Engineer: The target is a peroxiredoxin from Nitrospirota: MAAEMLGIMITKYEHPKHIVGIVKAARAAGRPVTIFLTDEGVRFTKDPTFLELITLDGVEISSCDHSRERVGIEEKADGISYGTQYNNAGMLQDSARVLVF

The starting nanobody, numbered sequentially along its chain, is: QVQLVESGGGSVQAGGSLRLSCAASGSTSGIRLSGWYRQAPGKQRELVAAIFASGLIIYADFVKGRFTISRDNAKNTVYLQMNSLKPEDTAVYYCKAIVAPDPLGTGYERYWGQGTQVTVSS

Analyst: Every structure and outcome here is computed rather than measured.

Engineer: Binder R32 forms a salt bridge with target D78, while binder Y108 lies against target G79 and I80, hydrogen-bonding to their backbone. Would you keep or drop a variant with R32→K and Y108→D?

Analyst: Drop it; predicted binding suffers badly, and no reliable bound arrangement emerges. Lysine may bridge less well, or aspartate may be repelled by this acidic surface, but their effects can't be separated.

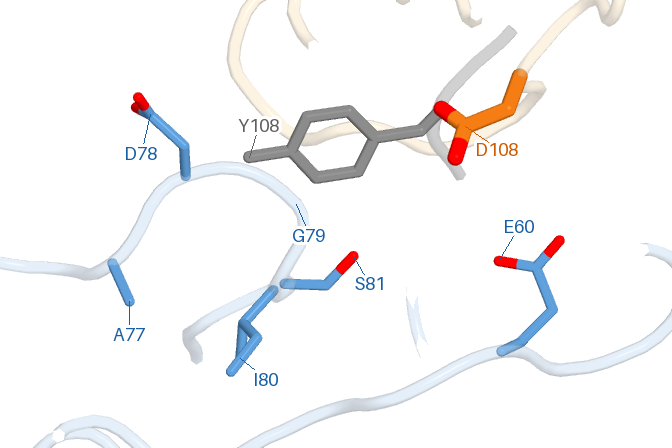
Binder Y108→D, with the old side chain gray, the new one orange, and target residues including G79 and I80 blue. In every panel, a dashed line is a polar contact in that particular model; a bond that most other predictions lack is treated as absent in the text.

Engineer: Binder G105, in CDR3, has no lasting target contact. Say whether G105→Y raises binding.

Analyst: It does in the prediction, making this the running best. The tyrosine finds no steady partner either, and binder R110 loses its hydrogen bond to target V59's backbone, so the contacts don't explain the gain.

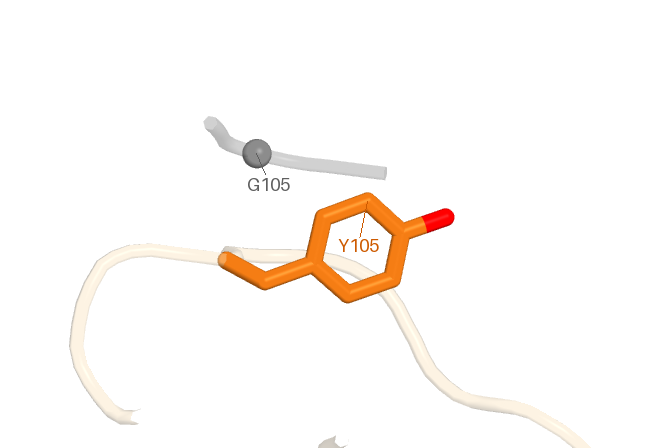
Binder G105→Y, with the old binder overlaid on the new pose and no target residue close enough to draw.

Engineer: Neighboring binder L104 also lacks a steady contact. How does L104→N stack up against the running best?

Analyst: Roughly level on predicted binding, so leucine stays. The asparagine makes a backbone hydrogen bond with target K76, apparently adding little.

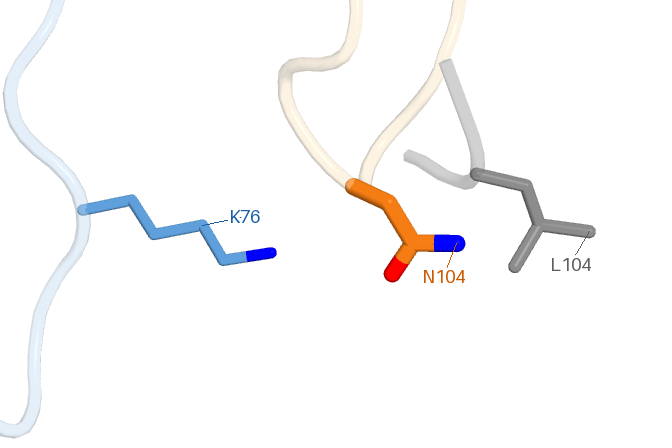
Binder L104→N beside target K76, with the old binder overlaid on the new pose.

Engineer: Binder L56 rests against target L51, and binder R110 now only grazes target V59 and E60. Does L56→F with R110→G strengthen the binder's hold?

Analyst: No, predicted binding gets much weaker, with no dependable placement. Phenylalanine may crowd CDR2, while glycine removes a CDR3 positive charge near target E60. Either could be responsible.

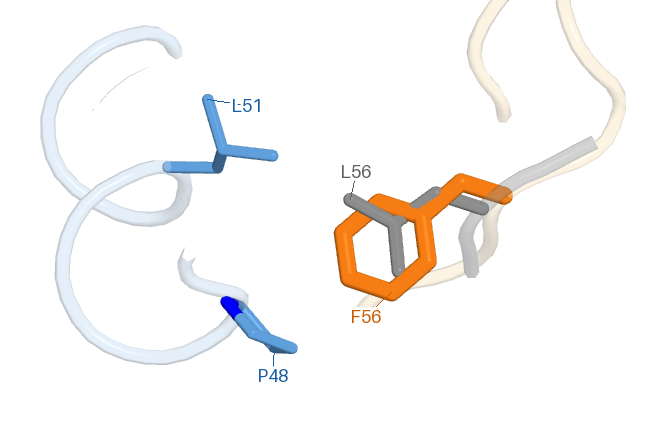
Binder L56→F near target P48 and L51.

Engineer: Binder R32, in CDR1, still pairs with target D78. Is R32→E predicted to strengthen or weaken binding?

Analyst: Predicted to weaken it sharply, leaving the complex uncertain. Glutamate probably turns attraction to that aspartate into repulsion.

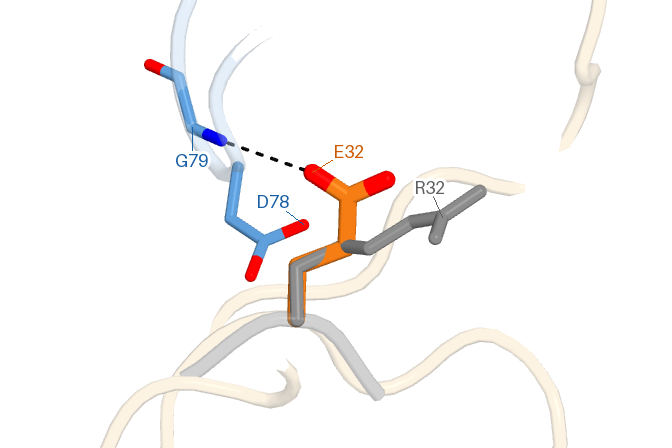
Binder R32→E near target D78 and G79.

Engineer: Binder K96, at the start of CDR3, forms a salt bridge with target D57. Would you keep the K96→Y variant or drop it?

Analyst: Drop it; modelled binding suffers greatly, and the nanobody has no convincing position. Tyrosine is bulky and neutral, so it presumably can't replace the charge pairing.

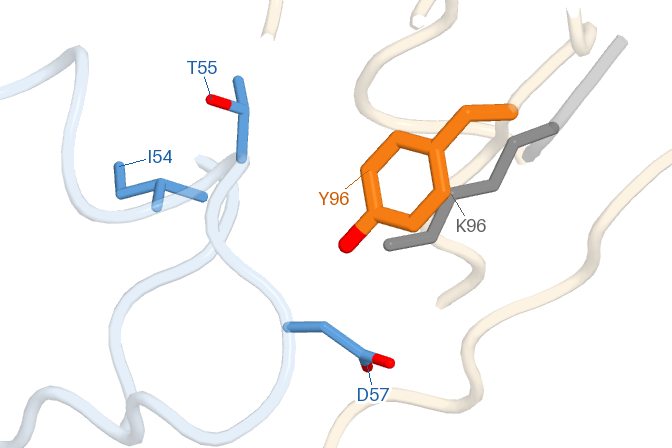
Binder K96→Y near target I54, T55 and D57.

Engineer: Binder A53, in CDR2, hydrogen-bonds through its backbone to target D78. Say whether A53→S raises binding.

Analyst: It doesn't; it lowers predicted binding steeply, leaving no trustworthy contacts to read. Serine could make the same backbone bond, so the cause is unclear. Its hydroxyl might disturb the close fit around that aspartate.

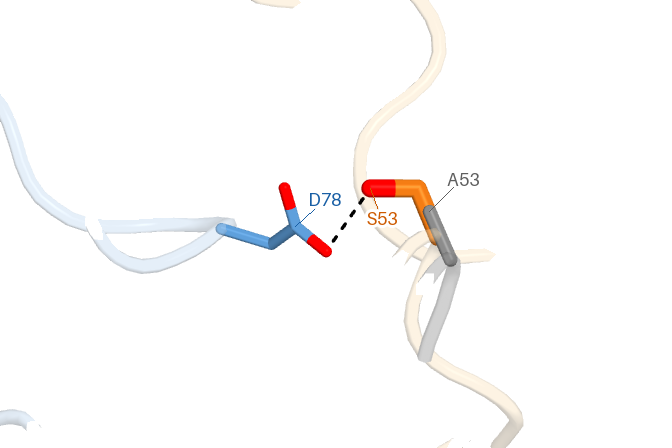
Binder A53→S beside target D78.

Engineer: Back at binder L56, which touches target L51, how does L56→R compare with the running best?

Analyst: Far behind on predicted binding, with no credible docking. A long, charged side chain probably suits that hydrophobic contact poorly.

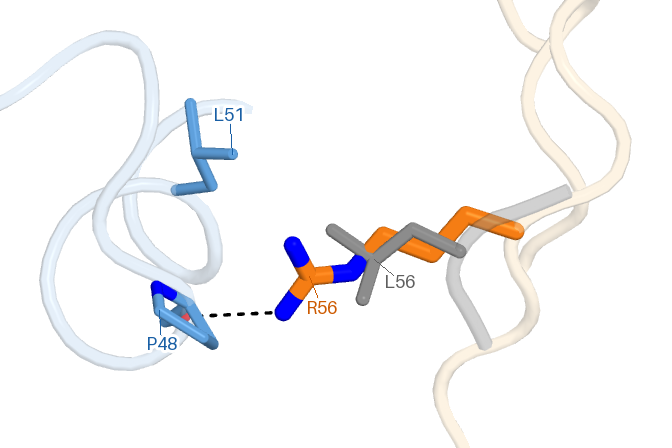
Binder L56→R near target P48 and L51.

Engineer: Binder K96 pairs with target D57, and binder T106 brushes target S81 and Y82. Do K96→N and T106→W together strengthen the hold?

Analyst: No, computed binding gets far weaker, and the bound geometry is unresolved. Losing the salt bridge is a plausible cause, though the large tryptophan could also interfere.

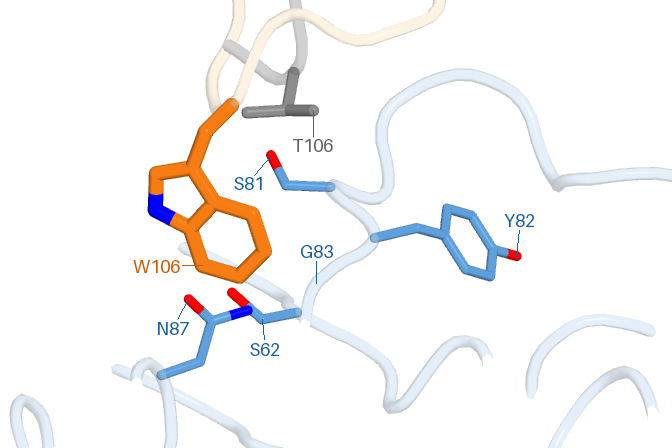
Binder T106→W near target S81 and Y82, with the variant overlaid on the earlier design's pose.

Engineer: Binder I58, in CDR2, leans on target E52, while binder L104 has no steady partner. Is I58→M with L104→N predicted to strengthen or weaken binding?

Analyst: Predicted to strengthen it, and both join the running best. Methionine reaches target L51 as well as E52, while asparagine skims target K76 and Y82. Since L104→N alone was level, the flexible methionine's broader packing probably drives the gain, though the two may cooperate.

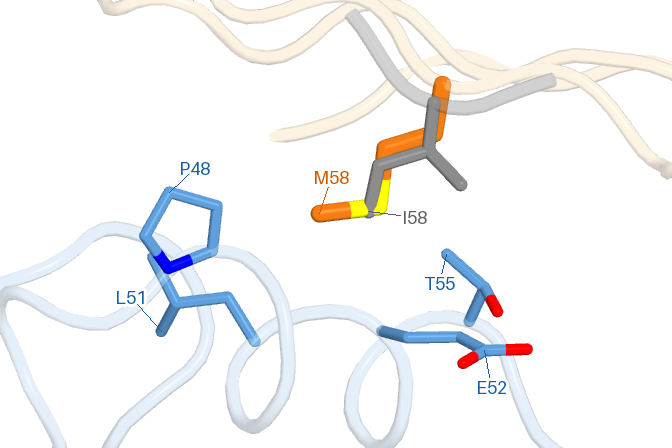
Binder I58→M near target L51 and E52.

Engineer: Binder Y108, in CDR3, covers target G79 and I80 and bonds to their backbone. Would you keep or drop Y108→H?

Analyst: Keep it; predicted binding improves, giving a new running best. Histidine retains the packing and the bond to target G79, and trades the bond to I80 for one to S81. Binder Y105 also settles against target Y82. The smaller polar ring seems to fit this stretch better.

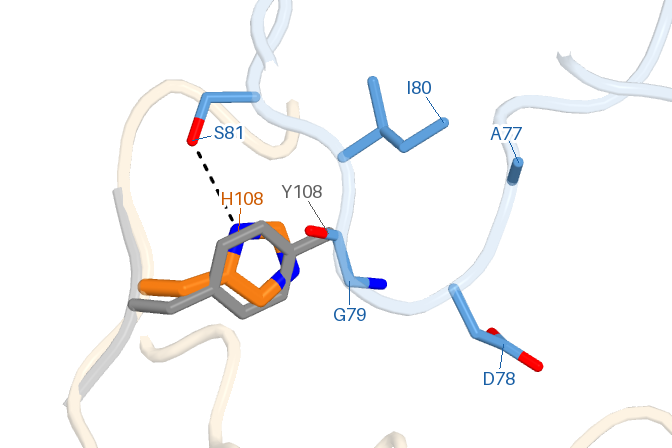
Binder Y108→H near target G79, I80 and S81.

Engineer: Binder K96 still bridges to target D57, and binder T106 lightly contacts target S81 and Y82. Say whether K96→G with T106→A raises binding.

Analyst: It doesn't; predicted binding falls a long way. Glycine has no stable contact, and alanine only grazes target S81. Elsewhere, binder L33 gains packing against target T55, while binder L56 and Y105 lose theirs against target L51 and K76, respectively. The missing salt bridge is the likeliest cause, though it isn't isolated here.

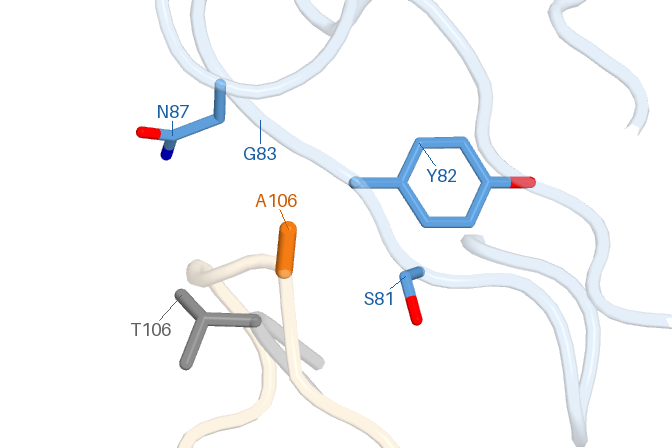
Binder T106→A near target S81 and Y82.

Engineer: Binder H108 sits against target G79 and I80, hydrogen-bonding to G79 and S81. How does H108→F stack up against the running best?

Analyst: Behind it on predicted binding. Phenylalanine preserves the packing but makes neither bond. Binder A53 and S54 also lose their bonds to target D78, and binder L56 leaves target L51. The ring's polar atoms appear to help seat the nanobody.

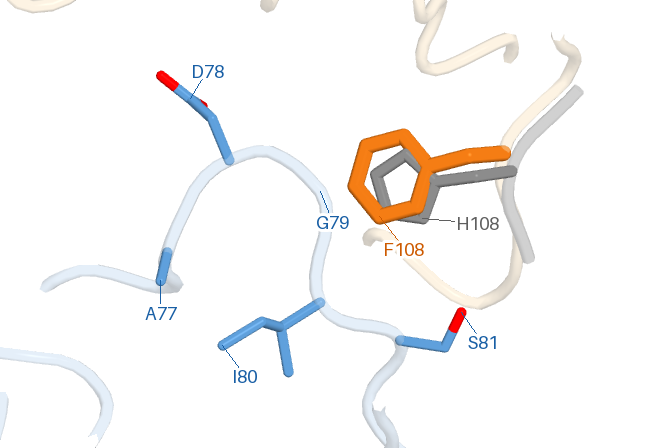
Binder H108→F near target G79, I80 and S81.

Engineer: Does K96→T, replacing the binder's partner for target D57, strengthen the hold?

Analyst: No, expected binding gets much weaker, without a reliable complex. Small threonine fares poorly just as large tyrosine does, which points to lost charge and reach more than crowding.

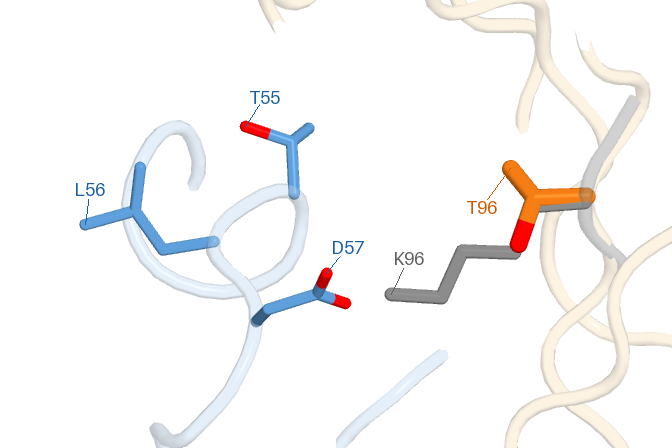
Binder K96→T near target T55, L56 and D57.

Engineer: In CDR3, binder P101 has no persistent contact, and R110 currently forms a salt bridge with target E60. Is P101→I with R110→K predicted to strengthen or weaken binding?

Analyst: Predicted to strengthen it, so both carry forward. Lysine keeps the bridge and adds a hydrogen bond to target V59's backbone, while isoleucine has no steady contact. Lysine may fit better, or removing proline may relax the loop; neither gets sole credit.

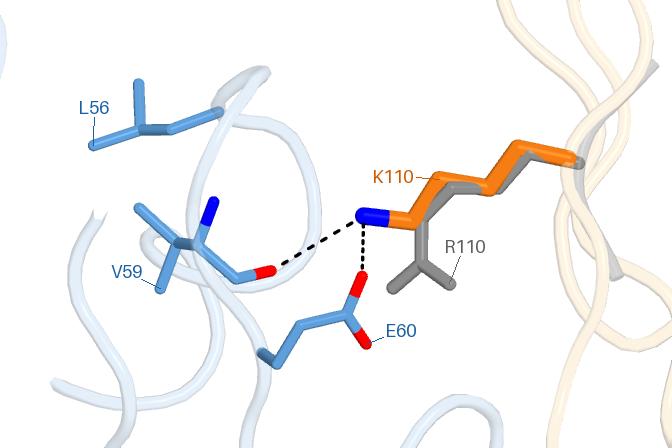
Binder R110→K near target V59 and E60.

Engineer: Binder L33, in CDR1, skims target I54 and T55, and binder F52, in CDR2, presses against both. Would you keep or drop L33→D with F52→Y?

Analyst: Drop it; predicted binding suffers heavily, and no clear binding mode remains. Burying a charge or an extra hydroxyl beside that isoleucine could be costly, but either substitution might be to blame.

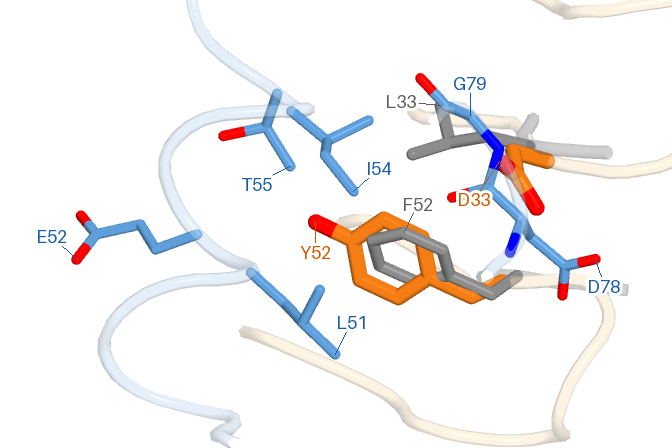
Binder F52→Y and L33→D near target I54 and T55, with the variant overlaid on the earlier design's pose.

Engineer: Which design is best overall?

Analyst: The one carrying I58→M, P101→I, L104→N, G105→Y, Y108→H and R110→K. It has a confidently modelled interface and is predicted to bind far better than the start: QVQLVESGGGSVQAGGSLRLSCAASGSTSGIRLSGWYRQAPGKQRELVAAIFASGLIMYADFVKGRFTISRDNAKNTVYLQMNSLKPEDTAVYYCKAIVAIDPNYTGHEKYWGQGTQVTVSS

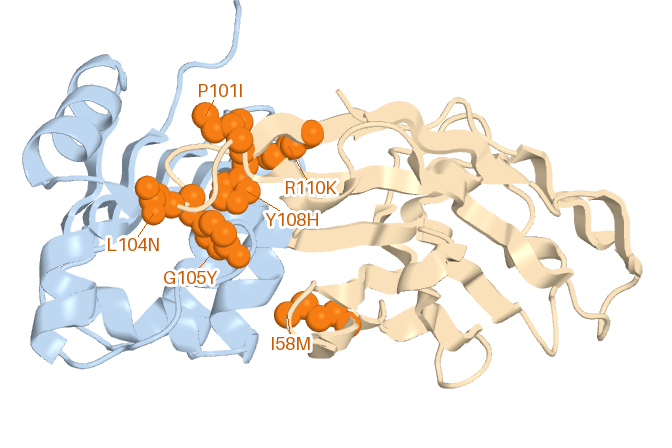
The final complex, with the target pale blue, the binder pale orange and side chains that differ from the start as orange spheres.

Engineer: What does this target want from a binder?

Analyst: The predictions favor positive side chains facing its acids: binder R32 at target D78, binder K96 at target D57, and binder K110 at target E60. Target D78 also takes backbone hydrogen bonds from binder A53 and S54.

Along the target helix bearing L51, E52, I54 and T55, they favor hydrophobic packing from binder L47, F52 and M58, with binder Y37 bonding to the helix backbone. At binder 108, they prefer a ring that can hydrogen-bond, with histidine the best of those tried. Binder N104 and Y105 end up extending the interface around target K76, with the tyrosine also reaching target A77, D78 and Y82.

They argue against reversing the charge at binder 32, removing it at 96, putting arginine at 56, or using a purely nonpolar ring at 108. At binder 53, even the small step from alanine to serine is disfavored.